# Substitutions in a minibinder against an anti-anti-sigma factor

The target is an anti-anti-sigma factor from Hymenobacter, or possibly one domain of that protein.

Target sequence: MDILKLSQPNVFVVSLRGKCEGEQGAKQLVDLLREATQKQAGTLWLLCQELTAIDFRAQQALLRHLPFLQQARIKLTLCGLQPAVQRQFEASGLNTLISLLPSEAYKGPRPILR

Starting minibinder, 77 residues: SPNRRTAARIRTELAGVVRHAIDLGLPESDLAIVGIAASKILELLDKLEKTGDVKYGKQAENLLNYLRRVVEELAAQ

Co-folded model of the target and the binder:
């Protein structure tokens, strides 16, 4: 999975591109969540317009880290999920635990390649 | 009412999942996951009973089924 990052004083914005699968995908997610905590970001935006897949292991990594995000007072939002991935979150009920918003909800600057 | 029966069933099944996770000896960090999901399920069941909107019962059932799968996967680690 390709990852682009933009860090601001209280906001960590990350663009996820491709497939978040297997041990590598889960590790990449865990590293992002820990980085948000280390930066003391009040808000973590995951921009998911180009995220094409997320497997059960990657979902477990998100779920396992929700208590740490809550303790660190970090608001996690997944933004712009593709319809298939959105349906996957709804079928599991994870949409009730994790804030899912449409692409338009994120109004700030987007991570770019440099 | 059908919604109260649904809520009672899901609460009973949830209690079973929580007891199973404790009996497996899962570490405190994994039990915290179970606690968060359980709290949300109970919140959804309260909404089901207050509003009558069956979508909350469906969401609670989906999350309960997902939690069962999570507990089994954690036990296998």
């Amino acid at each position: 999975m390709d990852i682009l990052k933009l860090s601001q004083p209280n906001v960590f914005v990350v663009s996820l591109r491709g497939k978040c699968e297997g041990e590598q995908g889960a590790k990449q997610l865990v590293d992002l969540l820990r980085e948000a905590t280390q930066k003391q970001a009040g808000t973590l935006w995951l921009l998911c317009q180009e995220l094409t897949a997320i497997d059960f292991r990657a979902q477990q990594a998100l779920l396992r880290h929700l208590p740490f995000l809550q303790q660190a007072r970090i608001k996690l939002t997944l933004c712009g999920l593709q319809p298939a991935v959105q349906r996957q979150f709804e079928a599991s009920g994870l949409n009730t635990l994790i804030s899912l918003l449409p692409s338009e909800a994120y109004k700030g600057p987007r991570p770019i390649l440099r | 009412s059908p919604n109260r029966r649904t809520a009672a069933r899901i609460r009973t099944e949830l209690a079973g999942v929580v007891r199973h996770a404790i009996d497996l000896g899962l570490p405190e960090s994994d039990l915290a996951i179970v606690g968060i999901a359980a709290s949300k399920i109970l919140e959804l069941l309260d909404k089901l009973e207050k509003t009558g909107d069956v979508k909350y019962g469906k969401q609670a059932e989906n999350l309960l089924n997902y939690l069962r799968r999570v507990v089994e996967e954690l036990a296998a680690q």

The site is mostly helical. One stretch of the target contributes Phe56, Gln59, Leu63, Arg64, Leu66 and Pro67, and another runs from Glu90 to Leu97. The binder meets them with helices 2 and 3. All structures and binding effects here are computed predictions, not laboratory measurements. Each variant is made from the template, the best design so far, and compared with it.

## Tyr66Arg

Tyr66, on binder helix 3, lies against target Phe56, Leu63, Ser92 and Leu94 and hydrogen-bonds to target Gln59. The Tyr66Arg variant is predicted to bind far less tightly than the template.

The arginine variant cannot be placed reliably, so its contacts are unknown. A flexible, charged side chain is probably a poor replacement for a ring in this largely nonpolar patch. Tyrosine stays.

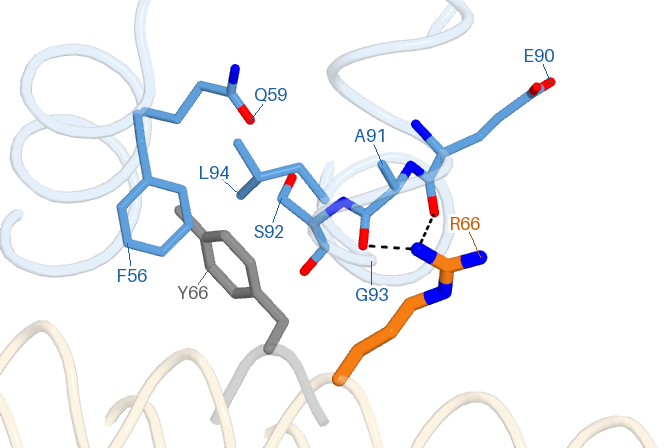
Tyr66Arg, with the old side chain in gray, the new one in orange, and target residues including Phe56, Gln59, Ser92 and Leu94 in blue. The close-ups each come from a single predicted structure, whose polar contacts are dashed; only those that persist from model to model count as bonds in the text.

## Leu63Ile

The binder's Leu63, on helix 3, touches target Gly93 and Leu97. The prediction for Leu63Ile is a setback.

Isoleucine keeps Gly93 but loses Leu97, and other contacts shift. Binder Leu44 leaves target Thr96, while binder Tyr66 loses target Leu63 and moves its hydrogen bond from target Gln59 to the Gln60 backbone. Binder Ile36 gains target Leu97, and binder Lys40 bonds to the Thr96 backbone. Branching near the main chain may unsettle the packing around Tyr66. Leucine is retained.

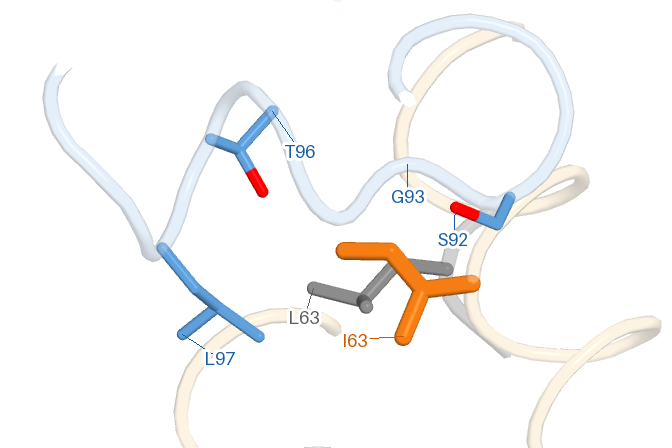
Leu63Ile beside target Ser92, Gly93, Thr96 and Leu97.

## Lys40Val

Lys40, on binder helix 2, rests against target Thr96 and Leu97. Taken on its own, Lys40Val is predicted to disfavor binding strongly.

Valine reaches only Leu97, and binder Tyr66 loses its hydrogen bond to target Gln59. Lysine carries a long hydrocarbon stem beneath its charge, which probably spans a gap that valine cannot. The template keeps lysine.

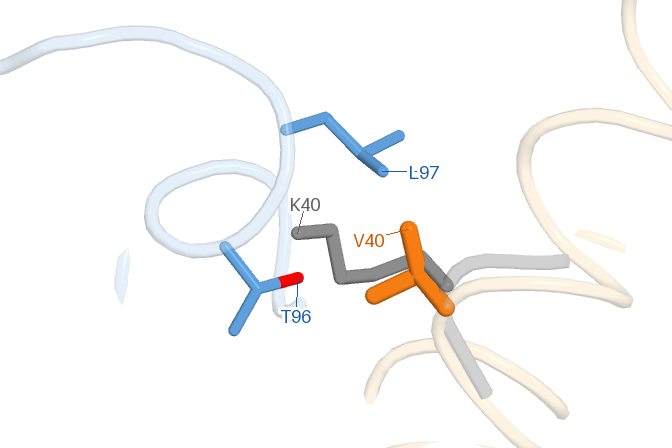
Lys40Val with target Thr96 and Leu97.

## Asn62Arg

Asn62, on binder helix 3, hydrogen-bonds to the backbone of target Glu90 and touches Ala91. When introduced into this binder, Asn62Arg has little effect on predicted binding.

Arginine keeps Ala91 without the hydrogen bond, and binder Leu63 loses target Gly93. These losses seem minor or are offset in ways the contacts do not show. The template is unchanged.

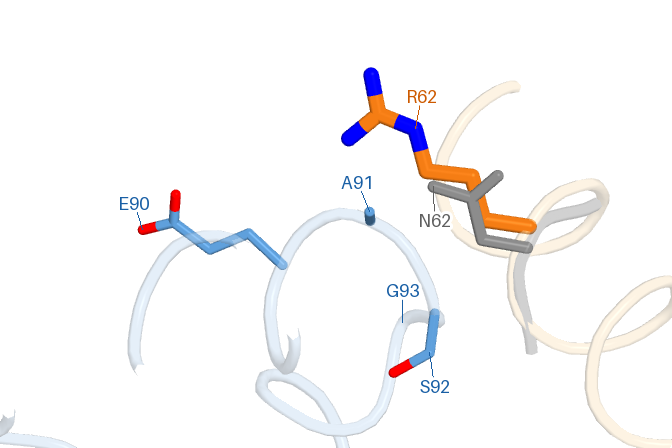
Asn62Arg near target Glu90, Ala91, Ser92 and Gly93.

## Glu73Ala

Glu73, farther along binder helix 3, contacts target Phe56. Under Glu73Ala, the interface is expected to become neither stronger nor weaker.

Alanine still touches Phe56, suggesting that the carboxylate adds little here. The substitution is not carried forward.

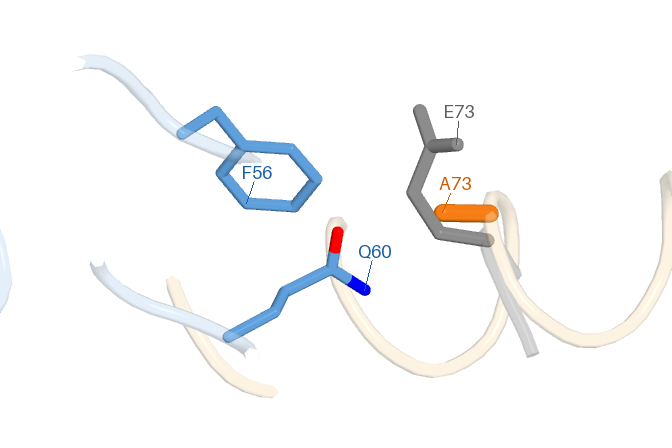
Glu73Ala with target Phe56 and Gln60.

## Tyr66Phe

This substitution removes the hydroxyl from binder Tyr66, which bonds to target Gln59 while its ring sits among target Phe56, Leu63, Ser92 and Leu94. The modelled complex with the Tyr66Phe variant is far tighter than that with the template.

Phenylalanine preserves the ring contacts and now lies against Gln59. Binder Ile33 also gains target Pro67, and binder Val70 gains target Gln60. A buried hydroxyl must shed water and find room, and its hydrogen bond probably does not repay that cost here. This variant becomes the template.

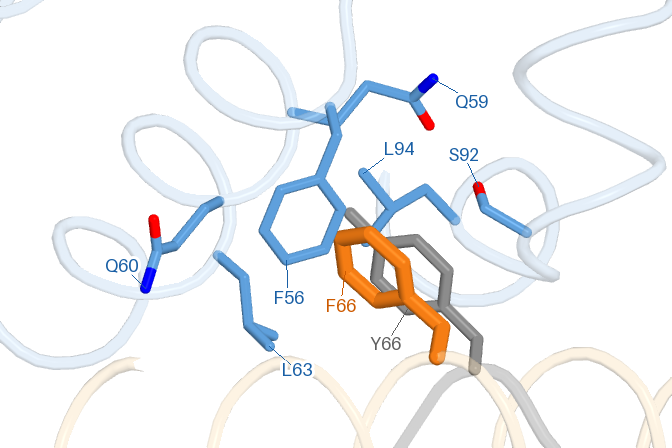
Tyr66Phe among target Phe56, Gln59, Gln60, Leu63, Ser92 and Leu94.

## Asn62Lys

Lysine replaces binder Asn62, the partner of target Ala91 and the Glu90 backbone. In sum, Asn62Lys is a predicted setback.

Lysine touches Ala91 and lacks the hydrogen bond. Arginine gives up the same bond without penalty in the earlier template, so the contacts do not explain this result. Asparagine stays.

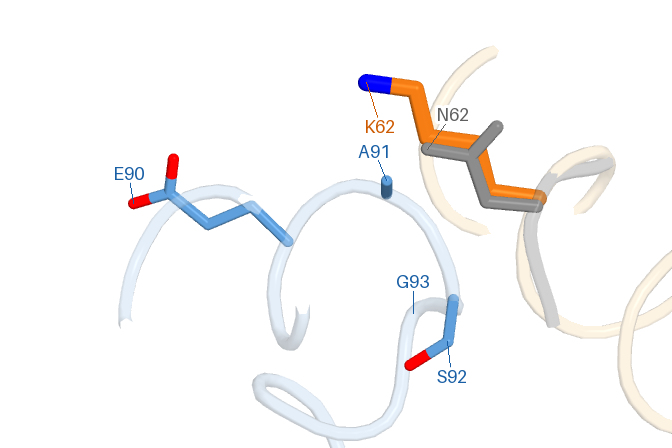
Asn62Lys beside target Glu90, Ala91, Ser92 and Gly93.

## Leu74Val

Leu74, near the end of binder helix 3, leans on target Arg64. By itself, Leu74Val appears neutral for computed binding.

The shorter valine only grazes target Gln60 and Arg64, which suggests that close packing here matters little. The template keeps leucine.

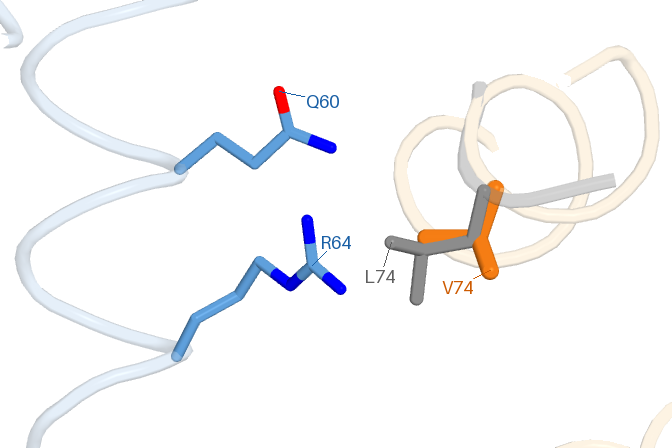
Leu74Val with target Gln60 and Arg64.

## Phe66Ser

Binder Phe66 is surrounded by target Phe56, Gln59, Leu63, Ser92 and Leu94. Introduced into the template, Phe66Ser impairs predicted binding.

Serine trades the ring contacts for a hydrogen bond to the Ser92 backbone. Binder Asp30 loses its salt bridge to target Arg64, and binder Val70 and Glu73 leave Phe56, although binder Ile36 and Val70 gain target Leu66 and Arg64, respectively. A small polar side chain probably leaves the nonpolar patch unfilled. Phenylalanine is retained.

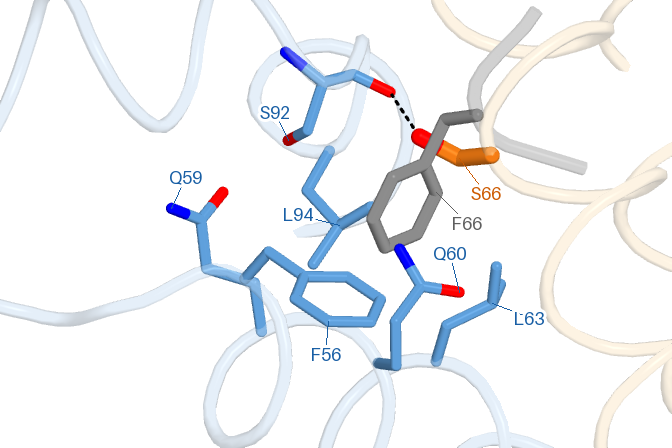
Phe66Ser among target Phe56, Gln59, Gln60, Leu63, Ser92 and Leu94.

## Ile33Ala

Ile33, on binder helix 2, meets target Leu63, Arg64 and Pro67. Under Ile33Ala, the interface is predicted to become stronger.

Alanine keeps all these partners. In addition, binder Ser29 reaches target Phe68, and binder Ile36 gains target Leu66 and Gln70. The smaller side chain may let helix 2 settle closer to the target, and alanine's preference for helices may also help. This variant becomes the template.

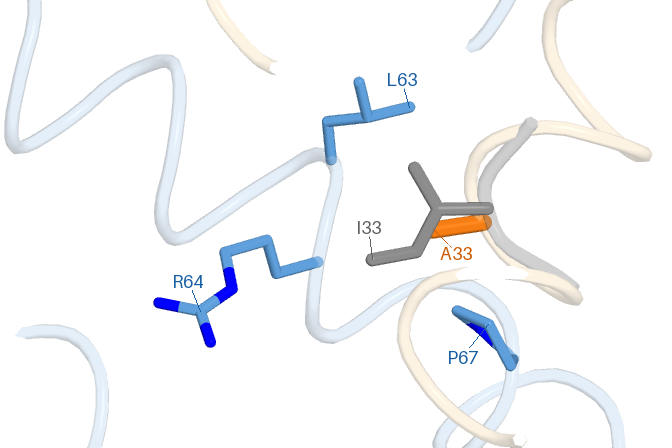
Ile33Ala with target Leu63, Arg64 and Pro67.

## Gln59Asp

The binder's Gln59, on helix 3, touches target Thr96. The Gln59Asp variant is computed to bind about as tightly as the template.

Aspartate maintains that contact, while binder Ile36 loses target Gln70. The position seems to tolerate a shorter, charged side chain, but the substitution is not kept.

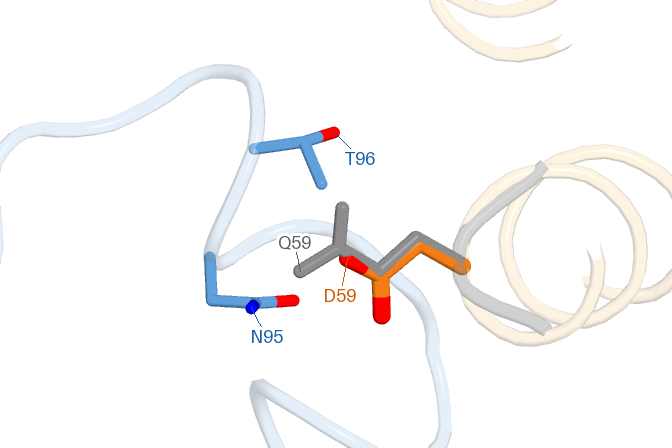
Gln59Asp near target Asn95 and Thr96.

## Ala32Ile

Ala32, on binder helix 2, sits against target Pro67. The prediction for Ala32Ile amounts to a neutral change.

Isoleucine touches the same proline and finds no new partner, so its extra bulk probably adds little useful packing. Alanine stays.

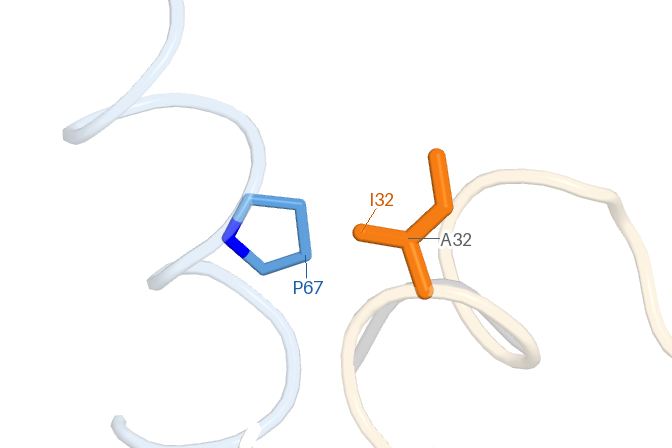
Ala32Ile beside target Pro67.

## Asn62Met

A nonpolar chain replaces binder Asn62, which contacts target Ala91 and bonds to the Glu90 backbone. Taken alone, Asn62Met appears to leave predicted binding about the same.

Like arginine and lysine, methionine keeps Ala91 and loses the hydrogen bond. This again suggests that the bond is dispensable. The template is unchanged.

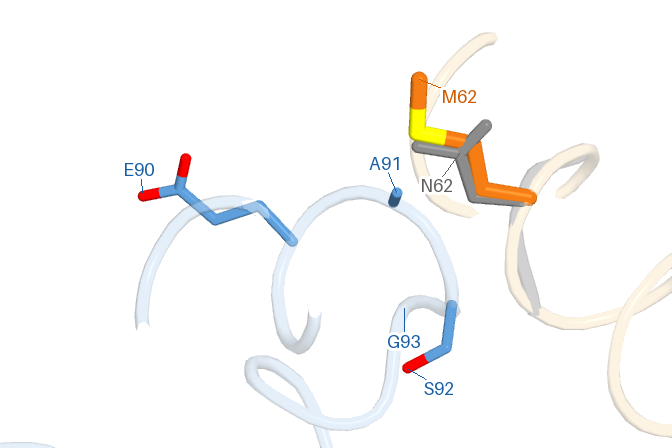
Asn62Met with target Glu90, Ala91, Ser92 and Gly93.

## Ala37Phe

Ala37, on binder helix 2, only brushes target Leu63 and Leu97. When placed in this binder, Ala37Phe is predicted to impair binding.

The ring contacts target Leu63, Leu94 and Leu97, but the binder's own Leu63 loses target Leu97. Phenylalanine probably crowds a space that its neighbors already fill well, so added nonpolar contact need not mean a better fit. Alanine is retained.

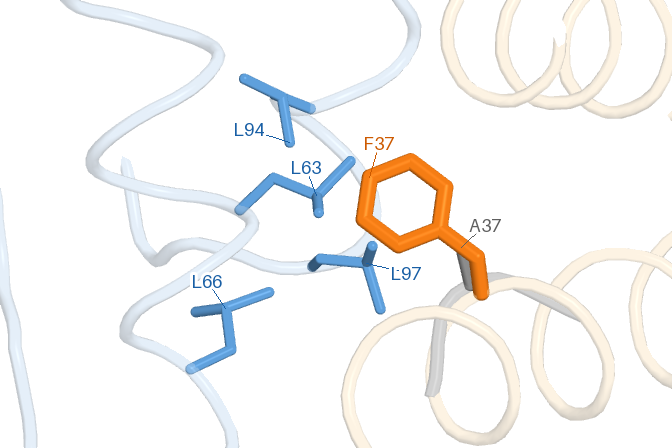
Ala37Phe among target Leu63, Leu66, Leu94 and Leu97.

## Leu63Val

Valine shortens binder Leu63, which lies against target Gly93 and Leu97. With Leu63Val, the modelled interface is about as strong as before.

Valine keeps only Gly93, as isoleucine does, so losing Leu97 cannot alone explain the isoleucine setback. The difference may reflect valine's smaller size or the template, which now carries Phe66 and Ala33. Leucine stays.

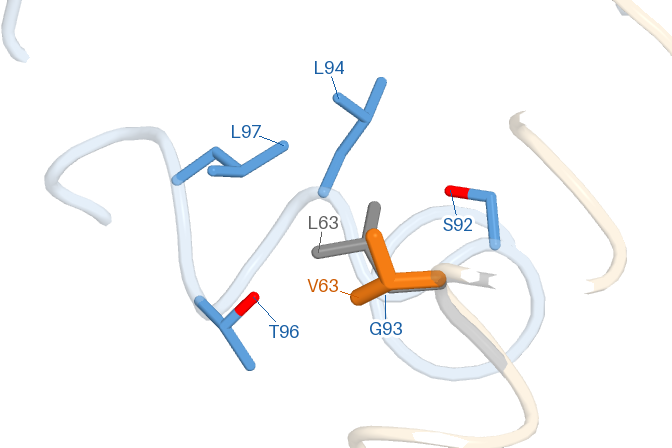
Leu63Val near target Gly93, Leu94, Thr96 and Leu97.

## Arg69Val

Arg69, on binder helix 3, flanks target Phe56. Overall, Arg69Val is predicted to be a neutral change.

Valine also touches Phe56, suggesting that hydrocarbon surface suffices here without a positive charge. The substitution is not carried forward.

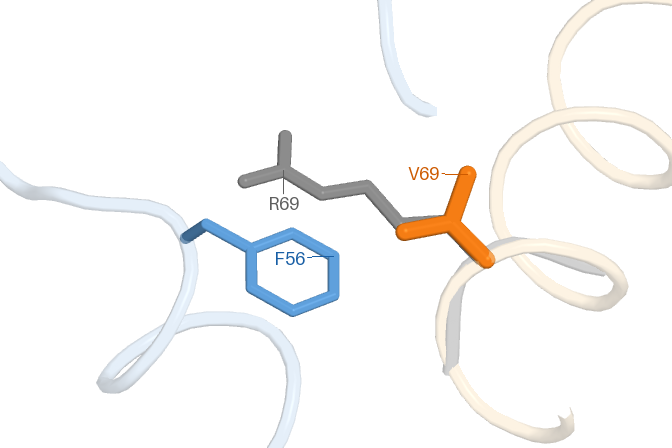
Arg69Val beside target Phe56.

## Leu74Ile

Binder Leu74, in contact with target Arg64, is exchanged for its isomer. On its own, Leu74Ile appears neutral for modelled binding.

Isoleucine preserves the contact. Together with the valine variant, this suggests that the position is insensitive to the exact shape of an aliphatic side chain. The template keeps leucine.

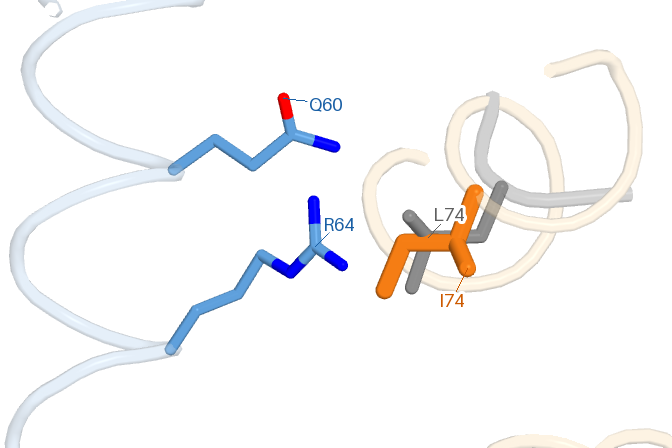
Leu74Ile with target Gln60 and Arg64.

## Ser29Tyr

Ser29, early in binder helix 2, touches target Phe68. Introducing Ser29Tyr has essentially no effect on predicted binding.

Tyrosine keeps Phe68 and adds a hydrogen bond to target Gln71. At the edge of the site, such a bond may merely replace one to water. Serine is retained.

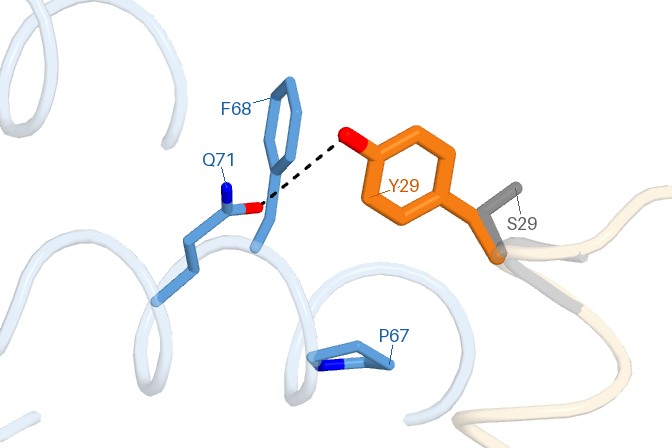
Ser29Tyr near target Pro67, Phe68 and Gln71.

## Tyr66Phe with Ile33Ala

The best design overall carries Tyr66Phe and Ile33Ala. It is predicted to bind far better than the starting design, and its interface is modelled with confidence.

Final sequence: SPNRRTAARIRTELAGVVRHAIDLGLPESDLAAVGIAASKILELLDKLEKTGDVKYGKQAENLLNFLRRVVEELAAQ

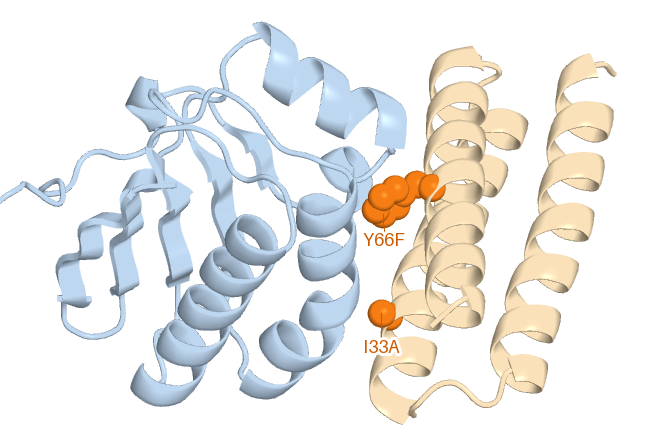
The whole final complex, with the target in pale blue, the binder in pale orange, and the substituted side chains Ala33 and Phe66 as orange spheres.

On binder helix 3, the predictions favor phenylalanine at position 66, set among target Phe56, Gln59, Leu63, Ser92 and Leu94. On helix 2, they favor alanine at 33, facing target Leu63, Arg64 and Pro67, a small residue at 37, and the long lysine at 40, reaching target Thr96 and Leu97. Leucine suits binder position 63, with valine comparable in the final template. Binder Asp30, Ile36, Leu44 and Val70 also contact the target, but no substitution tests them.

Binder positions 29, 32, 59, 69, 73 and 74 tolerate the replacements tried without benefiting, and position 62 accepts arginine or methionine in the templates tested. The predictions argue against arginine, serine or tyrosine at 66, bulk at 33 or 37, and valine at 40. They also disfavor isoleucine at 63 and lysine at 62, though each is seen only in an earlier template and the reasons are less clear.